Scientist: The most distinctive feature of this site is a tryptophan, exposed on a helix with a glutamate nearby. The target is a DUF2844 domain-containing protein from Hyphomicrobiales, and the binder is an 87-residue minibinder.

Target sequence: MGRLAAASMGWVLLAAGVAPLPARAQSPDPVRALSSLAPEIMFVRATGTWTTGEREGTSRIVLLRSGSPDGAQRLFVQWLNRPDAASGRPAIAATEEIPEVFDWRVGIEDYRVEPEANGARVVIDGRIIGTGRSRRYVLAIGPPGEVSFSALR

Starting binder sequence: GTLIMRVHIPLDEDVELFATSMMVEPEDGSEPPIHVRAQVEIEPDGVTIRVFVRRGNGTPVEVTFRAKTDRTEEAVDLELEVEVPDQ

The two are predicted to dock like this:
Amino acid sequence: MGRLAAASMGWVLLAAGVAPLPARAQSPDPVRALSSLAPEIMFVRATGTWTTGEREGTSRIVLLRSGSPDGAQRLFVQWLNRPDAASGRPAIAATEEIPEVFDWRVGIEDYRVEPEANGARVVIDGRIIGTGRSRRYVLAIGPPGEVSFSALR
Amino acid sequence: GTLIMRVHIPLDEDVELFATSMMVEPEDGSEPPIHVRAQVEIEPDGVTIRVFVRRGNGTPVEVTFRAKTDRTEEAVDLELEVEVPDQ
């Protein structure tokens, strides 16, 4: 006399019944985006707005630890397009390193952002790594790809 | 090909070193952008300009220029002709 094994037939349906989770409900959230942030980043700071032709957006600076034993730093400027209405996400329009920060061993201690009509001016109080000499720098940020960096006496 | 880079170099009393970058995007987007960076050392009788040019993420090429300046001026404007490397 056979026993009832209806539960074992349910296991076959389980394998066939695996459905993906609703993509919208499981879309990345802000906490997951934050968790993906590289730990080498020391800060990210919005600086200004830009317009060129019919394109527009914002700029920001990003400071990173270089991983070198002397604690040298690397500084980047990023430009973001205004979020597309269809996607709602900003896109990176350009990224430029300020290589003099690493090459001149600039340790950034403080900064002030002065927004401008089409860009920003960032006044940086730095200290040269190794010697400890204080120095002031000015980073001028323009439209995408346009930056200048001055070392003052 | 070649590119003309126009550089405005401040000569005021407090600037010792100056660097500037620009990016030139092709109109149709068929080629990567050209990135140009100039590093300027300001001396009493002139400026030394190291220019780095790359296409996209390619290896930059370097060229050096030297120009005589009069420190009584507030700034100097230079036109620099640089070769753009192939990718």

What does the starting interface look like around that tryptophan?

Colleague: The residue is the target's Trp104, and the binder's Leu17 packs on it. Leu17 belongs to the binder's second strand, which runs antiparallel to target residues 147 to 151, with backbone hydrogen bonds to Val147, Phe149 and Ala151. Charge surrounds that pairing. The target's Glu96 and Glu100 face the binder's Arg54 and Arg37, while its Arg135 and Arg153 face the binder's Glu16 and Asp14. Structures and outcomes alike are computed: each verdict rests on a predicted complex and how well its interface is scored, not on a measurement.

Scientist: The first candidate carries D14S, in the loop before strand 2, and A19Y, in the strand itself. How does it do?

Colleague: It ranks worse than the parent, so the starting design stays. In the parent, Asp14 forms a salt bridge and a backbone hydrogen bond with the target's Arg153, while Ala19 packs on Glu100 and pairs with Phe149 through its backbone. The model finds no reliable placement for the candidate, so its new contacts can't be read. Serine has no charge to offer Arg153, which may contribute, but the two mutations can't be separated.

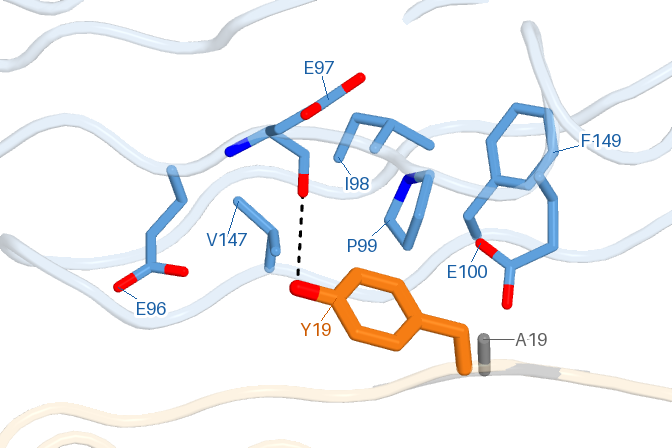
Close-up of A19Y, with the old side chain gray, the new one orange and target residues including Glu100, Val147 and Phe149 blue. In every panel, a dashed line is a polar contact in that particular model; the description keeps to bonds found in a majority of the models.

Scientist: Next is A19W, paired with R54Y on strand 4. Where does that candidate land?

Colleague: It ranks far worse, and the parent is unchanged. Ala19 is again the small residue beside Glu100 and Phe149, and Arg54 forms a salt bridge with the target's Glu96. Once more the predicted complex is too uncertain to interpret. Tyrosine can't replace arginine's positive charge opposite Glu96, a likely part of the problem, though the tryptophan may matter just as much.

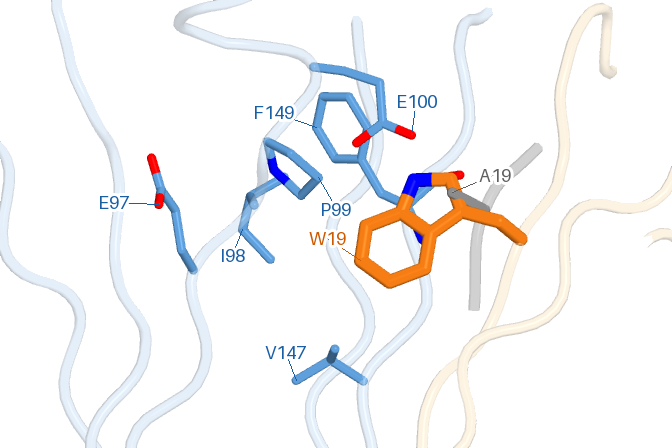
Close-up of A19W, with target residues including Glu100, Val147 and Phe149.

Scientist: What about F18W on strand 2 together with Q39T on strand 3?

Colleague: That pair is predicted to impair binding by a large margin, so the parent stands. Phe18 packs on the target's Ser148, and Gln39 both packs on Glu100 and hydrogen-bonds to it. The candidate gives no trustworthy interface to compare. Threonine is shorter than glutamine and may not reach Glu100 as well, but the prediction doesn't say which mutation does the damage.

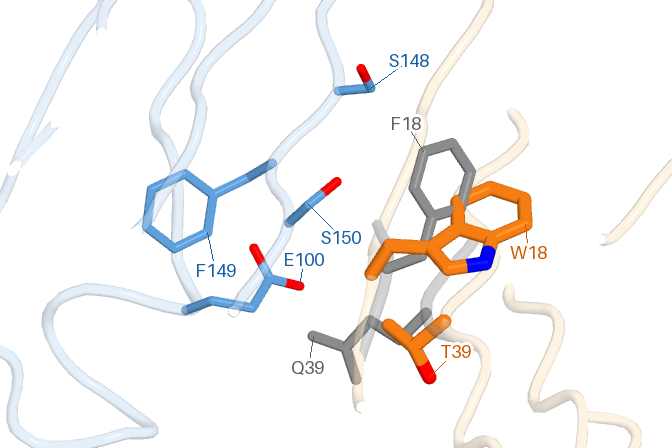
Close-up of F18W and Q39T, with target residues Glu100, Ser148, Phe149 and Ser150.

Scientist: Consider E16D on strand 2 with R37Y on strand 3.

Colleague: This candidate also ranks far worse than the parent, which is kept. Glu16 forms a salt bridge with the target's Arg135, packs on Arg153 and pairs with Ala151 through its backbone. Arg37 forms a salt bridge with Glu100 and packs on Pro99. No dependable pose emerges after the changes. Aspartate keeps the negative charge on a shorter side chain, whereas tyrosine gives up a positive one, so the lost charge at 37 is a plausible factor, not a proven one.

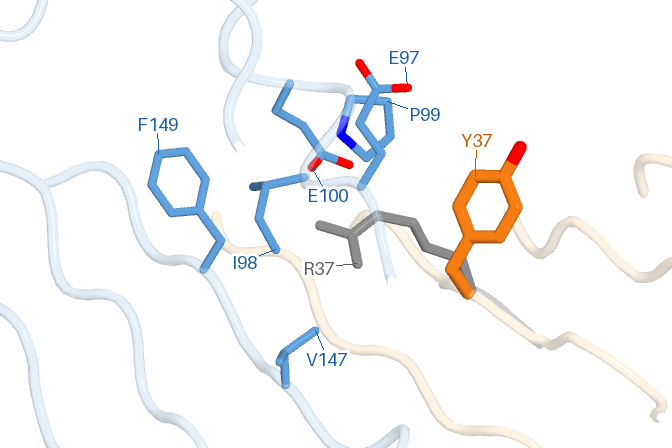
Close-up of R37Y laid onto the earlier design's pose, with target residues including Pro99 and Glu100.

Scientist: Now three mutations on strand 2: L17Y, T20S and M23R.

Colleague: The candidate ranks better and becomes the new parent. Leu17 packs on Trp104 and Ala151; Tyr17 still packs on Trp104, and adds both packing and a hydrogen bond to Glu100. Position 20 exchanges a hydrogen bond to the backbone of Val147 for one to Ser148. At 23, methionine's packing on Ala94, Pro144 and Gly145 gives way to an arginine salt bridge with Glu96, plus packing on Gly145.

The binder also shifts, and there are losses: Ala19 no longer packs on Glu100, and Glu25 drops its salt bridge with the target's Arg55. Tyrosine's mix of aromatic ring and polar group seems to suit a tryptophan beside a glutamate, but the gain belongs to the set.

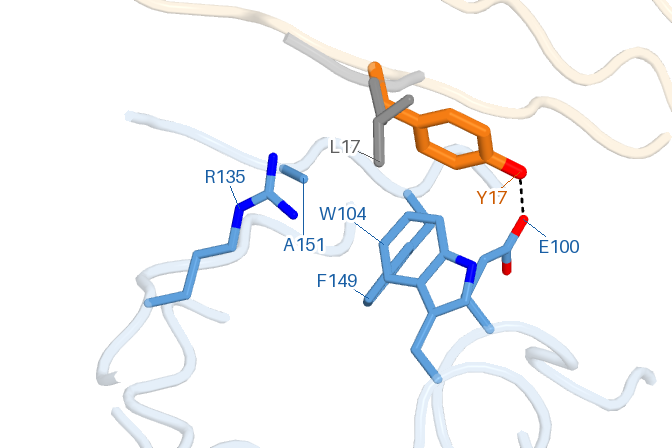
Close-up of L17Y, with target residues Glu100, Trp104, Arg135, Phe149 and Ala151.

Scientist: With those three in place, what do F18H and V36L do?

Colleague: They are predicted to improve binding, so both are carried forward. In this parent Phe18 packs on the target's Ser150; His18 hydrogen-bonds to it instead. Position 36, on strand 3, has no steady target contact before or after. The pose shifts again, and Ser20 loses its hydrogen bond to Ser148. A polar ring may suit a serine better than a purely hydrophobic one, though V36L could be contributing from within the binder.

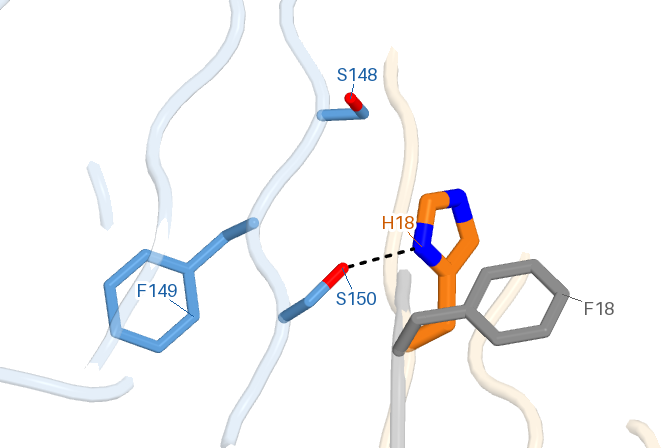
Close-up of F18H, with the old binder laid onto the new pose and target residues Ser148, Phe149 and Ser150.

Scientist: And if the new histidine is changed, in H18E with M22L and L36I?

Colleague: That candidate ranks far worse, leaving the parent with His18 and Leu36. The hydrogen bond from His18 to Ser150 is the main contact at stake, since Met22 only grazes Gly145 and Glu146, and Leu36 has no steady contact. The model can't place the candidate with confidence. Glutamate brings a negative charge where histidine is usually close to neutral, which may be unwelcome here, but three mutations change together.

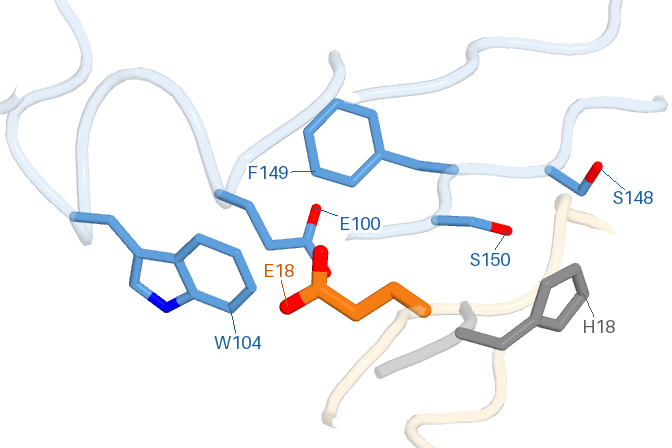
Close-up of H18E laid onto the earlier design's pose, with target residues including Glu100, Trp104 and Ser150.

Scientist: The next candidate has D14Y, V24T and P26F, running from the loop before strand 2 to the loop after it.

Colleague: It is predicted to impair binding severely, and the parent holds. Asp14 packs on the target's Arg153 and pairs with it through the backbone, while Val24 and Pro26 have no steady target contact. The candidate's pose is unreliable. Tyrosine removes a negative charge next to an arginine, a reasonable suspect. The contacts can't rule out harm from the other two.

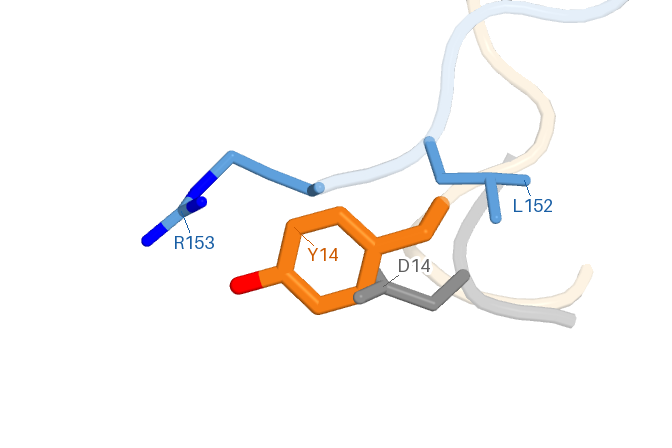
Close-up of D14Y laid onto the earlier design's pose, with target residues Leu152 and Arg153.

Scientist: T64P is a single mutation in a loop. What does it do?

Colleague: It ranks far better and becomes the parent. Yet residue 64 has no steady contact with the target, as threonine or as proline. The differences appear elsewhere: Asp14 regains its salt bridge with Arg153, and Arg54 regains the one with Glu96. Proline restricts a backbone, so it may steady the binder's own fold. That remains a guess, because the contacts don't show how the loop influences the interface.

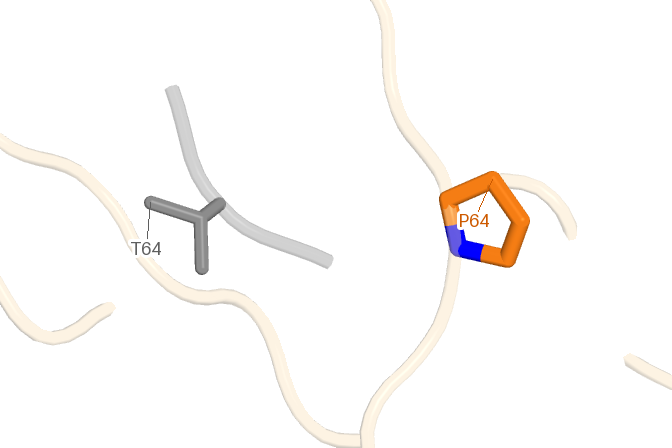
Close-up of T64P, with the old binder laid onto the new pose and no target residue close enough to be drawn.

Scientist: R37Y can now be looked at alone, on this parent.

Colleague: It ranks worse, so Arg37 stays. Tyr37 still packs on the target's Pro99, but the salt bridge with Glu100 becomes a hydrogen bond. Ser20 gains packing on Ser148, and Ser21 gains hydrogen bonds to the backbones of Gly145 and Val147, and these don't compensate. The likely reason is the missing positive charge opposite Glu100.

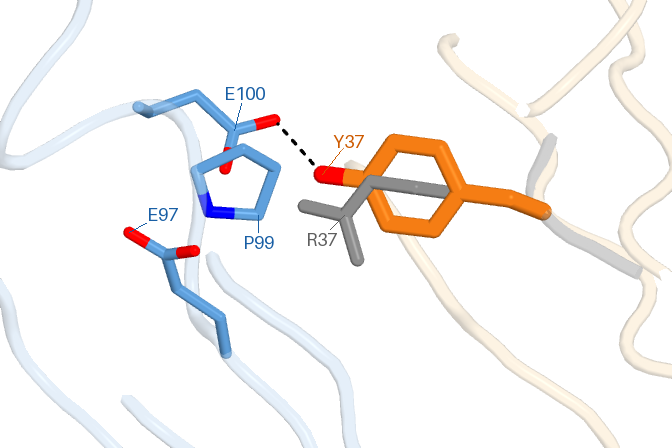
Close-up of R37Y, with target residues Glu97, Pro99 and Glu100.

Scientist: What about E16L, which removes a charge on strand 2?

Colleague: It ranks about level with the parent, which is retained. Glu16 has its salt bridge with Arg135; Leu16 has none, but packs on Ala151, Leu152 and Arg153 and keeps the backbone pairing with Ala151. The hydrophobic packing appears to make up for the lost charge pair.

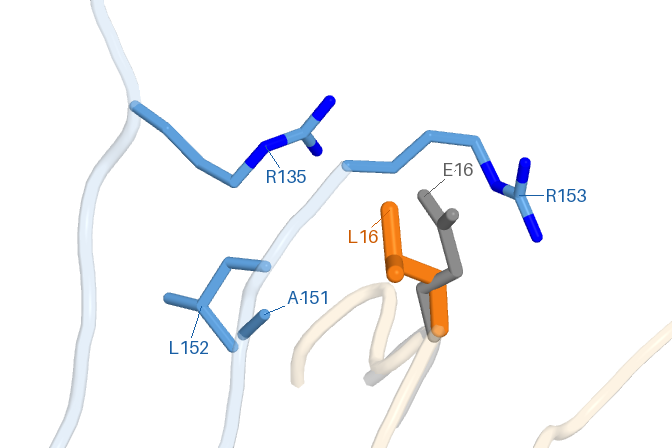
Close-up of E16L, with target residues Arg135, Ala151, Leu152 and Arg153.

Scientist: And Y17E, right beside the target's tryptophan?

Colleague: It ranks far worse, so Tyr17 remains. Glu17 still packs on Trp104, pairs with Ala151 and even gains a salt bridge with Arg135. What disappears is the hydrogen bond and packing with Glu100. Val15, Ala19 and Ser20 pick up packing on Ser150, Glu100 and Ser148 respectively, without rescuing the candidate. Two negative charges close together, Glu17 and Glu100, probably repel.

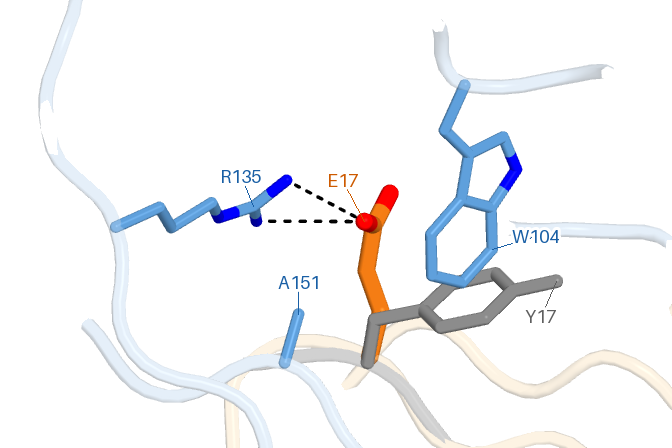
Close-up of Y17E, with the old binder laid onto the new pose and target residues Trp104, Arg135 and Ala151.

Scientist: How does R23N compare?

Colleague: There is no real change in rank, and the parent is kept. In this parent Arg23 hydrogen-bonds to the backbone of the target's Ala93, no longer bridging to Glu96. Asn23 makes only glancing contact with Glu96 and Gly145, while Ser20 gains packing on Ser148. Arginine's contact here seems dispensable.

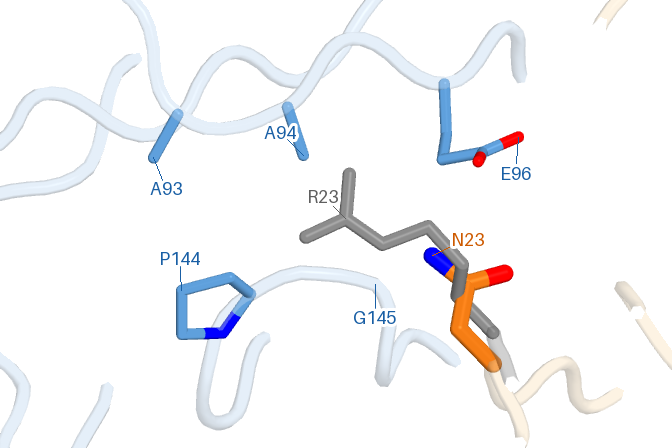
Close-up of R23N, with target residues Ala93, Ala94, Glu96, Pro144 and Gly145.

Scientist: Then Y17L and H18T together.

Colleague: This candidate ranks far worse, and the parent is unchanged. Leu17 packs on Trp104 and Ala151 but loses both contacts with Glu100. Thr18 keeps the hydrogen bond to Ser150. New packing from Val15 on Leu152 and Ala19 on Glu100, plus a hydrogen bond from Gln39 to Glu100, doesn't offset the change. Leucine has no polar group for Glu100, which may explain part of the drop; H18T could account for some too.

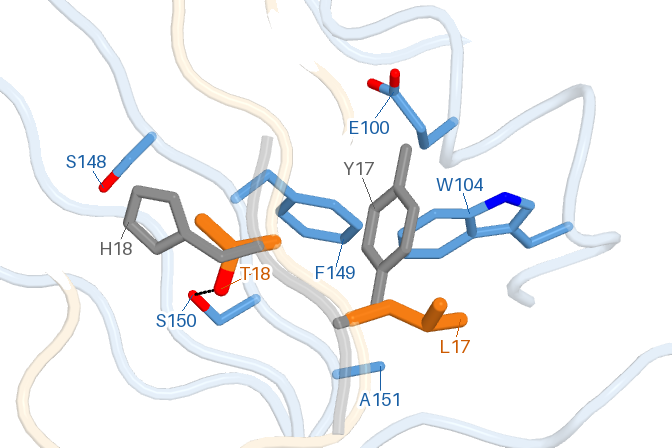
Close-up of Y17L and H18T, with target residues including Glu100, Trp104 and Ser150.

Scientist: Next come D14N, V15L and, on strand 3, I42E.

Colleague: The trio ranks worse than the parent, which stays. Asn14 keeps its backbone hydrogen bond with Arg153 but loses the salt bridge and packing. Leu15 gains packing on Ser150 and Leu152, and a backbone hydrogen bond to Arg153. Glu42 gives up its predecessor's backbone hydrogen bond to Arg153 and forms a salt bridge with it. So a charge pair is moved, not simply lost, and the contacts don't clearly explain the result.

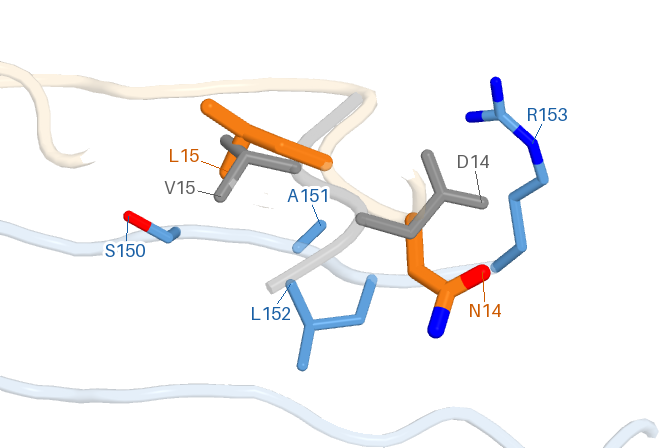
Close-up of D14N and V15L, with target residues Ser150, Ala151, Leu152 and Arg153.

Scientist: What happens with E16Y, M22T and R37K?

Colleague: The candidate ranks about the same, so the parent isn't replaced. Tyr16 loses the salt bridge with Arg135 but packs on Ala151, Leu152 and Arg153. Lys37 keeps the salt bridge with Glu100 while losing the packing on Pro99, and position 22 stays marginal. Val15 and Arg23 gain packing on Leu152 and Pro144. Retaining a positive charge at 37 may help keep this candidate level.

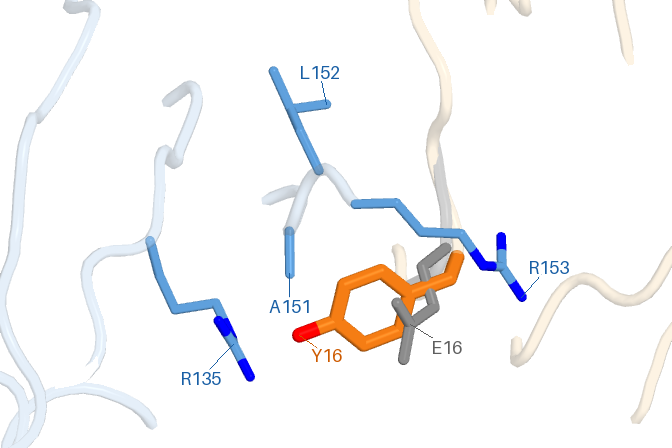
Close-up of E16Y, with target residues Arg135, Ala151, Leu152 and Arg153.

Scientist: And R54H alone?

Colleague: It ranks far worse, and the parent keeps Arg54. That arginine forms the salt bridge with the target's Glu96; with histidine, the model no longer settles on a credible complex. Histidine is shorter and usually mostly uncharged, so it is probably a poor stand-in opposite a glutamate.

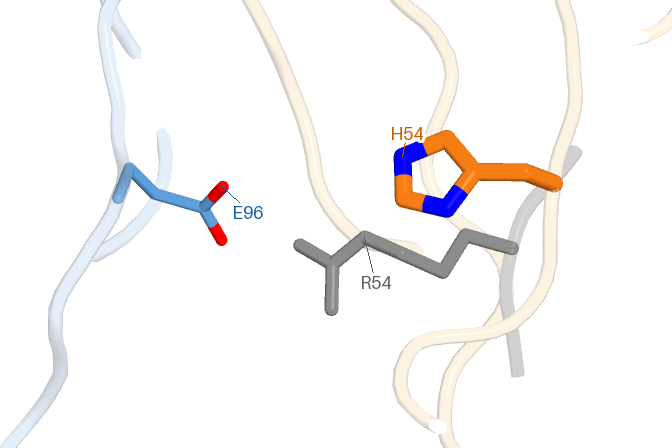
Close-up of R54H laid onto the earlier design's pose, with target residue Glu96.

Scientist: Which design is best overall, then?

Colleague: The parent that T64P produces. It carries L17Y, F18H, T20S, M23R, V36L and T64P, and it ranks far better than the starting design, with a confidently predicted interface.

Final binder sequence: GTLIMRVHIPLDEDVEYHASSMRVEPEDGSEPPIHLRAQVEIEPDGVTIRVFVRRGNGTPVEVPFRAKTDRTEEAVDLELEVEVPDQ

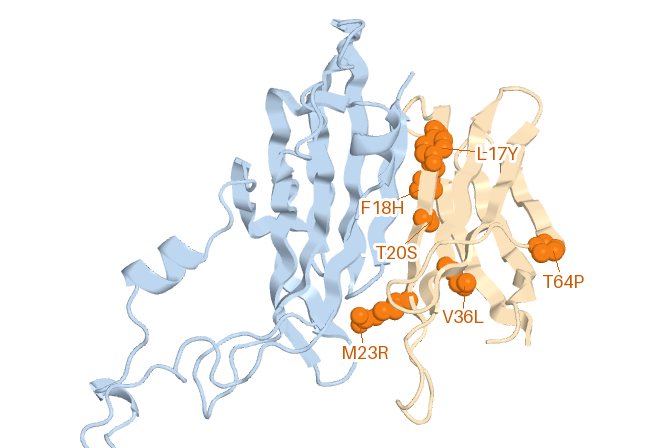
The whole final complex, with the target pale blue, the binder pale orange and the side chains that differ from the start shown as orange spheres.

Scientist: What does this target want from a binder?

Colleague: The predictions favor a strand that pairs with target residues 147 to 151, flanked by well-matched charges. Position 17 carries much of the interface: it wants an aromatic side chain with a polar group, able to meet Trp104 and Glu100 together. Glutamate there is predicted to be very costly, and leucine looks poor, though its test on the later parent includes H18T.

Positions 37 and 54 favor positive charge, opposite Glu100 and Glu96. Arginine is the safe choice at both; lysine at 37 appears tolerable within a mixed candidate, while histidine at 54 does not. Position 14 probably favors aspartate facing Arg153, since every candidate that replaces it ranks lower, always with other mutations present. Histidine at 18 suits Ser150, with the same caution about companions.

Position 16 is forgiving: glutamate can pair with Arg135, or a larger hydrophobic or aromatic side chain can pack nearby. Position 23 is tolerant too. At 19, keeping alanine is prudent, because both aromatic replacements sit in candidates that rank lower, though neither is tested alone.

Avoid placing negative charge beside Glu100 or stripping the arginines that face the glutamates. And don't judge a mutation only by whether it touches the target: T64P doesn't, yet it brings a large predicted improvement.